The target was a bacterial plasmid stabilization protein: MTIFYEERFEFDISEVVEYISEDSRAKGKKFAREIRQAILKIPAFPYKHRQSIYFKDDTIRDLIYKGYVIAYMIDEESESITILGMIKYKEKW

The starting nanobody, numbered sequentially along its chain, was: QVQLVESGGGLVRTGGSLRLSCAASGSTSSPDITKWYRQAPGLQREWIATIGGYFPIQYASSVEGRFTGSRENEETVYLYLNNLEPEDTAVYYCEVILYRTRQSYWGQGTQVTVSS

Here is the predicted structure of the unmutated complex.
Amino acid sequence: MTIFYEERFEFDISEVVEYISEDSRAKGKKFAREIRQAILKIPAFPYKHRQSIYFKDDTIRDLIYKGYVIAYMIDEESESITILGMIKYKEKW
Amino acid sequence: QVQLVESGGGLVRTGGSLRLSCAASGSTSSPDITKWYRQAPGLQREWIATIGGYFPIQYASSVEGRFTGSRENEETVYLYLNNLEPEDTAVYYCEVILYRTRQSYWGQGTQVTVSS
């Protein structure tokens, strides 16, 4: 199952990692690795995470990690997962 | 301001290889997003690869397995074109998108011509 990343996600993660990196570059790199590892586990169980609270679509799921929500969409026909974005918990999409 | 220079294009026979580069001056040490596109005569510009700062490089299906991207440093990105075919003939462009401002910058393009 192939993972695609929307441009919004690239910006979202960049902002968070750069903010952390201003305090410690090592902590920023660790956070990026942890997010990447969490995303890479999605294809094994795509529906494991809850239905997104931001979208009215059962194929869109929310992965929660350290106070952040990563929304992703499952497309079974193309056997792909698209990472839509990342926001801090309780922020608006 | 960011200035982009693509280079590495040229004339090559079918089955040959080229390395394109996208060099951005005035960029920060922050990981900006670099995208590669190509435009063949009479066709619309086609996205072919995205090189982000933190996640695996993404490729269009038309080039996956044949093209390989890499980031040399904060300013320079490469695109390796392998097993080239005449249909790969196009002007290749890079786009750099600054993560802080969301502004896009484009190079002038580099011509790739693949002869049979």

All structures and binding changes here were computed, not measured.

## Step 1: Ile97Leu/Arg102Thr

With Ile97Leu/Arg102Thr, the nanobody was predicted to bind worse than the starting design. Both original CDR3 residues lay against target Phe11. The variant could not be placed reliably, so poorer packing around that ring was only a possible cause.

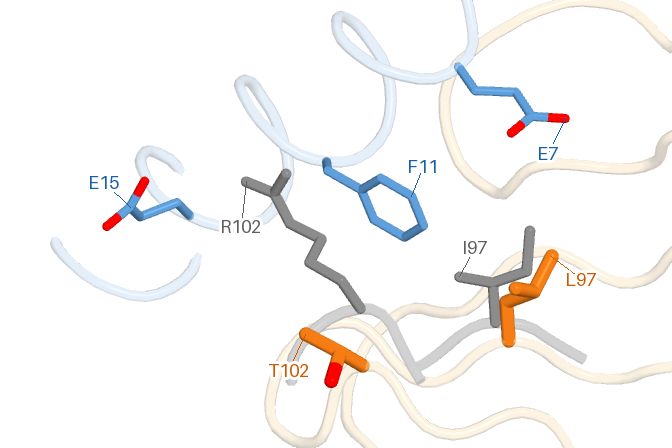
Ile97Leu/Arg102Thr, with old side chains gray, new ones orange, and target Glu7, Phe11 and Glu15 blue. Dashes in these pictures mark polar contacts in a single prediction; the text follows the consensus of the predictions, so the two can differ.

## Step 2: Tyr54Thr

Tyr54Thr was unfavorable for predicted binding. This CDR2 tyrosine had covered target Ser14, Val17 and Ala32 and hydrogen-bonded to Glu18. No dependable pose emerged, but threonine was probably too short to span that patch.

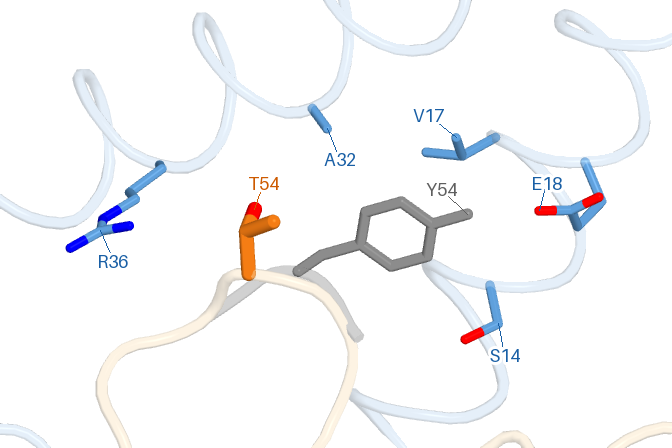
Tyr54Thr overlaid on the earlier pose, near target Ser14, Val17, Glu18 and Ala32.

## Step 3: Ile97Tyr/Arg102Leu

Following Ile97Tyr/Arg102Leu, modelled binding was far weaker. Two contacts with target Phe11 were replaced at once, and the pose became uncertain. Crowding by tyrosine or loss of arginine's reach and charge could each have contributed.

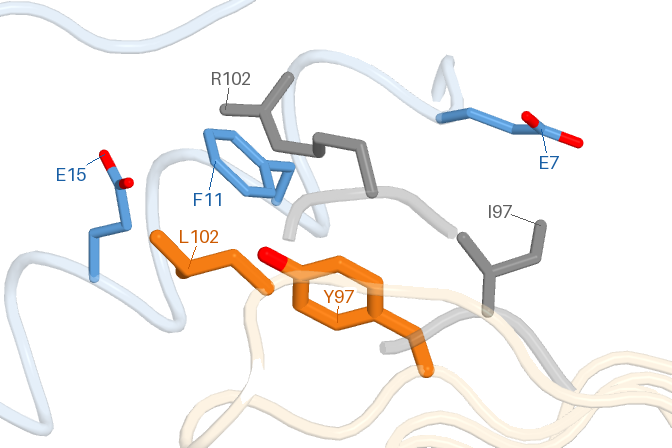
Ile97Tyr/Arg102Leu beside target Glu7, Phe11 and Glu15.

## Step 4: Tyr54Val

Predicted binding by the Tyr54Val variant trailed far behind the starting design, with no trustworthy pose. Valine is hydrophobic but short and branched, suggesting that the surface around target Val17 and Ala32 needed a larger side chain.

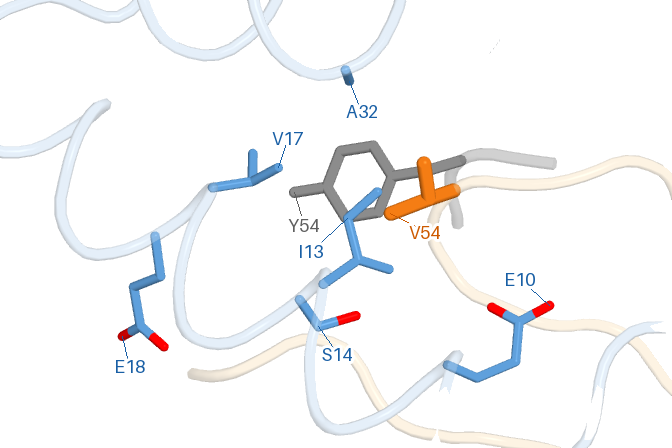
Tyr54Val near target Ser14, Val17, Glu18 and Ala32.

## Step 5: Ile33Val

In silico, the Ile33Val variant's affinity was about on par with the starting design, which was retained. The smaller CDR1 residue still touched target Glu10 and Phe11. Binder Tyr54 and Tyr99 exchanged contacts with target Glu18 for contacts with Glu10, apparently an even trade.

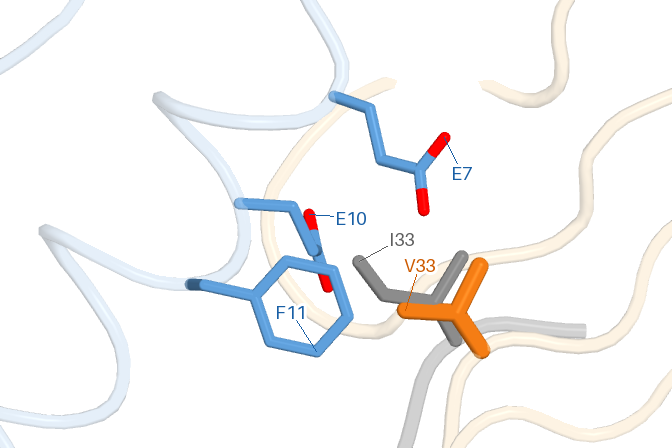
Ile33Val beside target Glu7, Glu10 and Phe11.

## Step 6: Gly53Ala/Phe55Met

With Gly53Ala/Phe55Met, the nanobody was predicted to bind better, becoming the best design so far. Met55 kept phenylalanine's contacts with target Tyr5 and Phe9 and added Glu10 and Arg36, perhaps because a flexible chain fitted more closely than a rigid ring. Binder Ala53 only grazed target Glu10 and Ser14, while binder Tyr54 gained a backbone hydrogen bond to target Arg36. Neither mutation was tested alone.

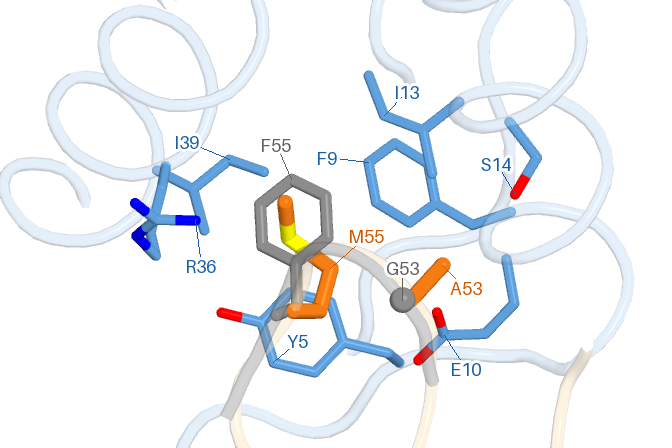
Gly53Ala/Phe55Met among target Tyr5, Phe9, Glu10, Ser14 and Arg36.

## Step 7: Arg102Glu

Arg102Glu had an unfavorable effect on computed binding. Glutamate still rested on target Phe11, but elsewhere the binder lost contacts with target Glu15 and Glu18 while gaining hydrogen bonds to Glu10. A negative charge plausibly suited this acidic helix poorly.

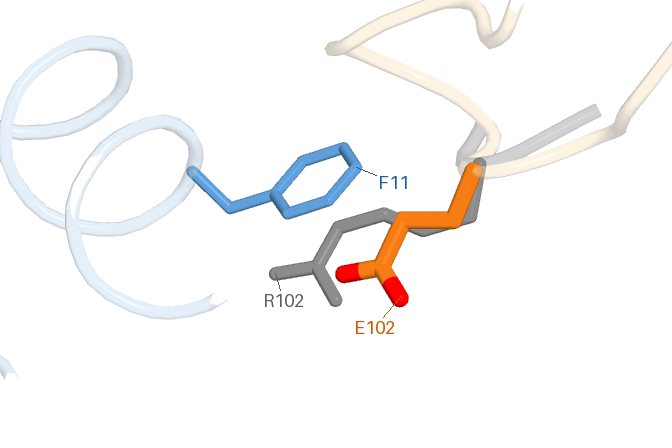
Arg102Glu beside target Phe11.

## Step 8: Pro31Ala/Ile33Leu

Following Pro31Ala/Ile33Leu, predicted binding was stronger, and both mutations were carried forward. Ala31 gave up proline's contact with target Glu18, and Leu33 met target Glu7 and Phe11 instead of Glu10 and Phe11. Binder Ala53 and Tyr54 gained backbone hydrogen bonds to target Glu10, although Tyr54 lost its bonds to target Glu18 and Arg36. The loops may have settled more comfortably, but the credit could not be divided.

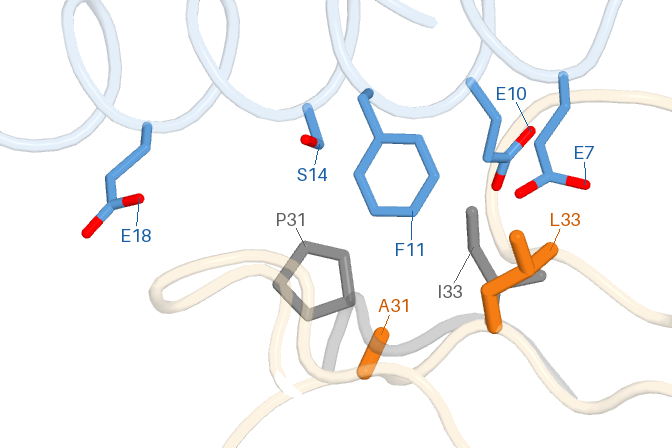
Pro31Ala/Ile33Leu near target Glu7, Glu10, Phe11 and Glu18.

## Step 9: Tyr54Gly/Tyr99Asn

Modelled binding by the Tyr54Gly/Tyr99Asn variant fell far short of the best design so far. Binder Tyr54 had covered target Glu10, Ile13, Ser14, Val17 and Ala32, and binder Tyr99 had touched target Glu10, Phe11 and Ser14. Removing both rings left no reliable pose. The earlier substitutions made position 54 a likely contributor.

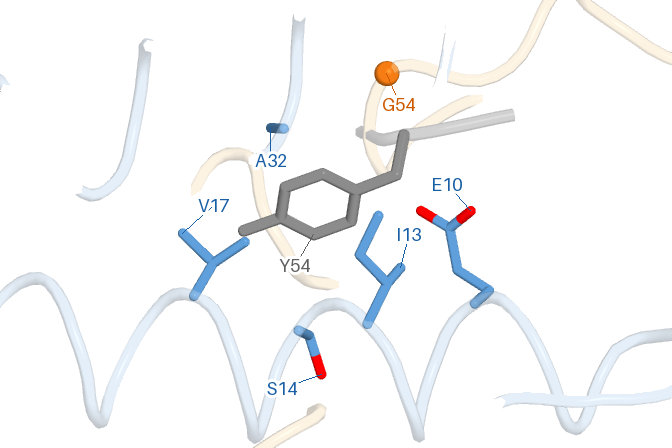
Tyr54Gly overlaid on the earlier pose, near target Ile13, Ser14, Val17 and Ala32.

## Step 10: Gln103Glu

The computed affinity of the Gln103Glu variant roughly matched the best design so far, and the mutation was not kept. Neither residue at this CDR3 position steadily touched the target, probably explaining why the charge was tolerated.

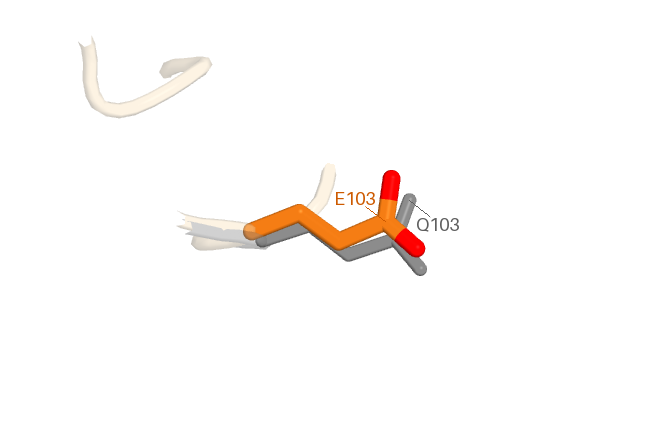
Gln103Glu, with no target residue close enough to draw.

## Step 11: Thr34Ile

With Thr34Ile, the nanobody was expected to bind about equally well, so threonine stayed. This CDR1 position made no lasting target contact before or after, leaving the added hydrophobic surface nothing obvious to engage.

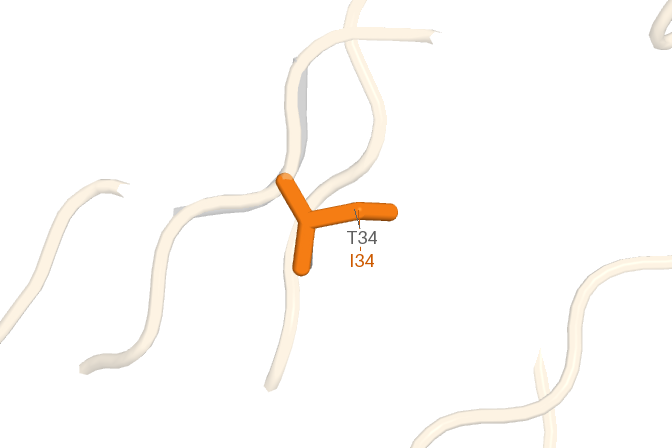
Thr34Ile, with no target residue within drawing range.

## Step 12: Tyr99Ser

Tyr99Ser was favorable for predicted binding and was carried forward. Serine kept the contact with target Phe11 but lost those with Glu10 and Ser14. Binder Lys35 now leaned on target Glu7, binder Met55 regained target Phe9, and CDR2 traded backbone hydrogen bonds to target Glu10 for one to Arg36. Removing the ring may have let the rest of the interface seat better.

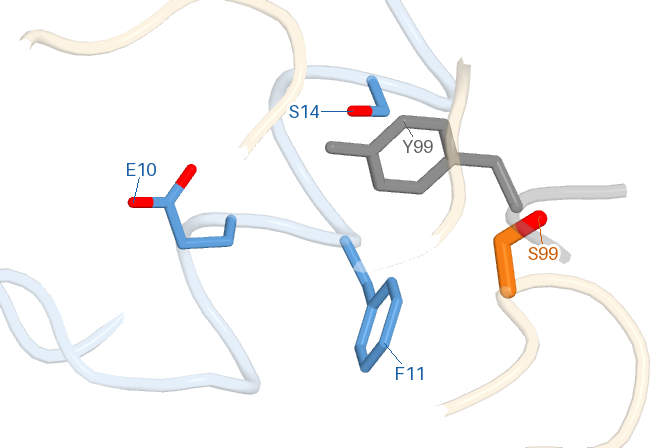
Tyr99Ser beside target Glu10, Phe11 and Ser14.

## Step 13: Tyr54Phe

Following Tyr54Phe, modelled binding was weaker. The ring still covered target Ser14, Val17 and Ala32, and the backbone bond to Arg36 survived. Missing was the hydrogen bond that tyrosine made to target Glu18 in the best design so far. The hydroxyl therefore seemed useful here, although earlier designs had lost that bond without a net penalty.

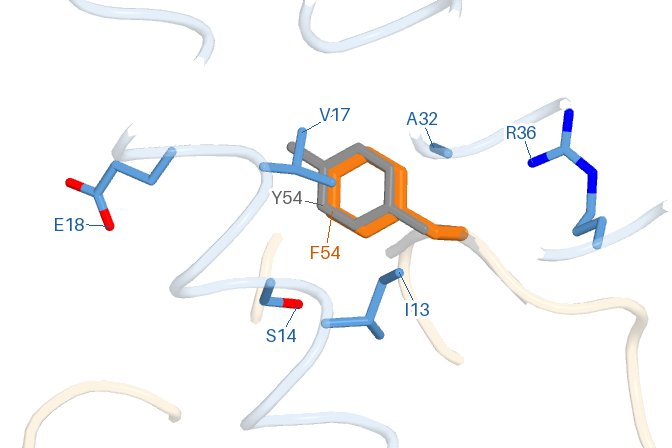
Tyr54Phe near target Ser14, Val17, Glu18, Ala32 and Arg36.

## Step 14: Tyr54Trp/Ser99Met

Predicted binding by the Tyr54Trp/Ser99Met variant resembled that of the best design so far, and the pair was not adopted. Trp54 lost the hydrogen bonds to target Glu18 and Arg36 but added contacts with Ile13 and Lys29. Binder Met99 reached beyond target Phe11 to Ser14, Glu15 and Glu18. Broader packing by either residue may have offset the lost bonds.

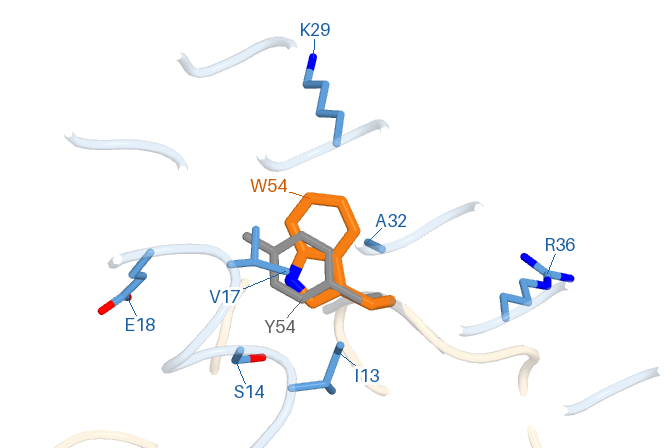
Tyr54Trp among target Ile13, Ser14, Val17, Lys29 and Ala32.

## Step 15: Ala53Ile/Tyr54Glu

In silico, affinity declined with Ala53Ile/Tyr54Glu. The pose shifted, with Ile53 taking over target Val17 and Glu54 lying against target Lys29, Ala32 and Arg33. CDR1 gained contacts further along the acidic helix, but binder Leu33 and Lys35 stopped packing against target Glu7. The new arrangement apparently did not repay those losses and the missing ring.

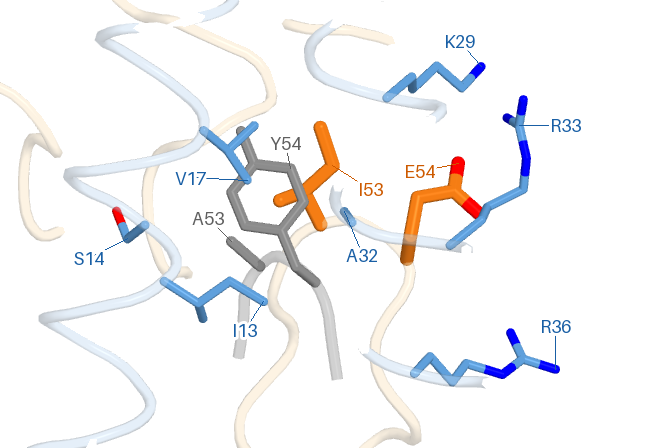
Ala53Ile/Tyr54Glu near target Val17, Lys29, Ala32 and Arg33.

## Step 16: Leu33Trp

With Leu33Trp, the nanobody was predicted to bind worse. Tryptophan retained target Glu10 and Phe11 but lost Glu7. Binder Lys35, Met55 and Ser99 also lost packing, although Ala31 gained a backbone hydrogen bond to target Ser14. The bulky ring probably held its neighbors away.

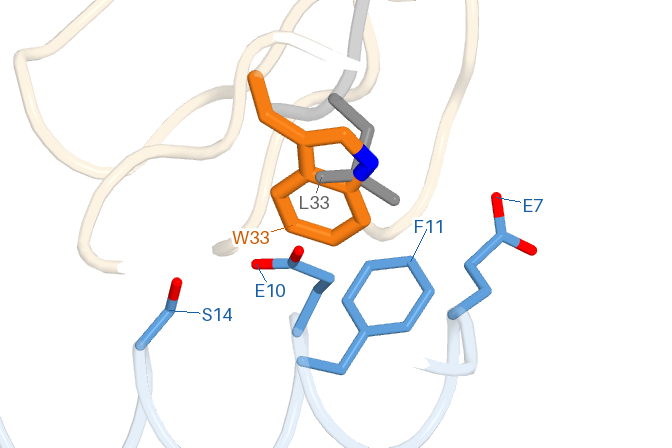
Leu33Trp beside target Glu7, Glu10, Phe11 and Ser14.

## Step 17: Ala53Gly/Leu98Phe

Ala53Gly/Leu98Phe was unfavorable for computed binding. Binder Ala53 had only brushed target Glu10 and Ser14, as binder Leu98 had target Phe11, and neither replacement made steady contact. Such marginal contacts did not readily explain the decline.

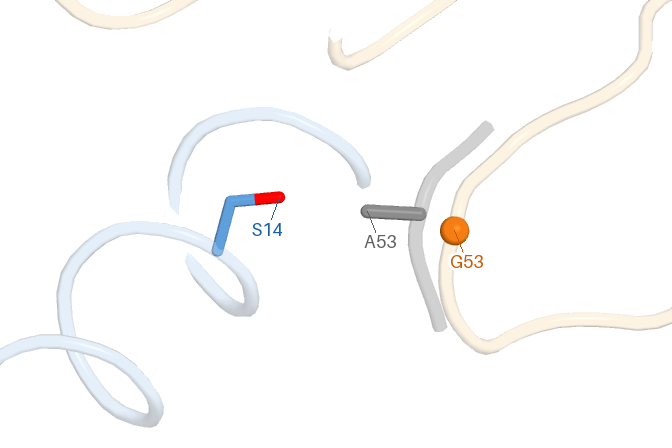
Ala53Gly near target Ser14.

## Step 18: Arg102Gly

Following Arg102Gly, the nanobody was expected to bind more weakly. Arginine had rested against target Phe11, whereas glycine made no steady contact. Lost packing, lost positive charge or a floppier CDR3 could each have mattered.

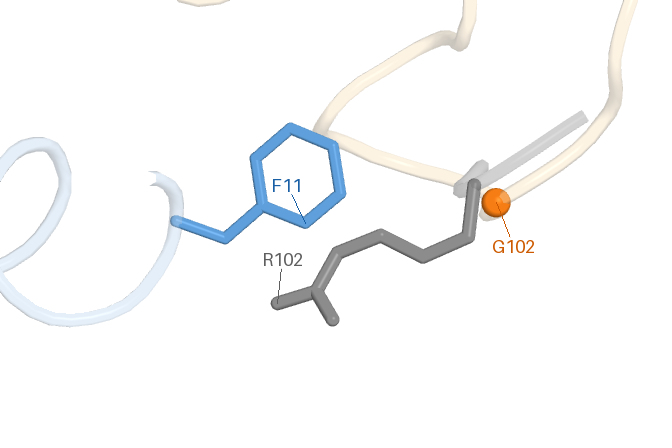
Arg102Gly near target Phe11.

## What the predictions favored

The best design overall came from step 12 and carried Pro31Ala/Ile33Leu/Gly53Ala/Phe55Met/Tyr99Ser. It was predicted to bind far better than the starting design, with a confidently modelled interface.

Its sequence was: QVQLVESGGGLVRTGGSLRLSCAASGSTSSADLTKWYRQAPGLQREWIATIGAYMPIQYASSVEGRFTGSRENEETVYLYLNNLEPEDTAVYYCEVILSRTRQSYWGQGTQVTVSS

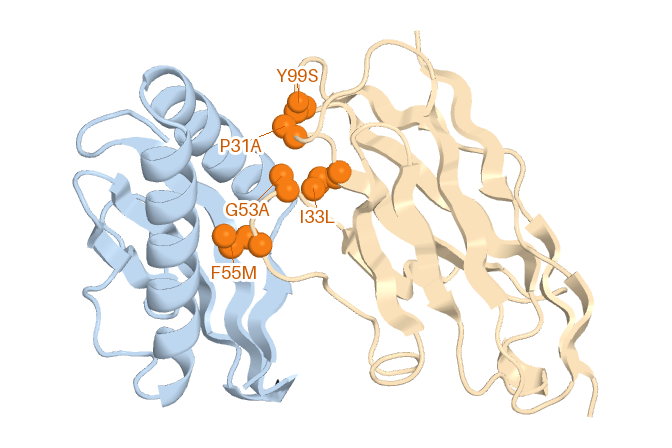
The final complex, with the target pale blue, the binder pale orange and side chains differing from the start as orange spheres.

In CDR2, the predictions favored a large aromatic residue at position 54 over target Ser14, Val17 and Ala32. Tyrosine, which also reached target Glu18, beat phenylalanine, while tryptophan kept pace when paired with binder Met99. Flexible Met55, introduced with Ala53, suited target Tyr5, Phe9, Glu10 and Arg36. Binder Pro56 and Gln58 contacted target Tyr5, and binder Lys35 formed a salt bridge with target Glu7, but these were never varied.

Around target Phe11, the predictions favored a medium aliphatic residue at binder position 33, serine over tyrosine at 99, and arginine at 102. Binder Ile97 also stayed, though it was only changed together with Arg102. The things they disfavored were small or acidic residues at 54, a bulky ring at 33, and removing or reversing the charged side chain at 102.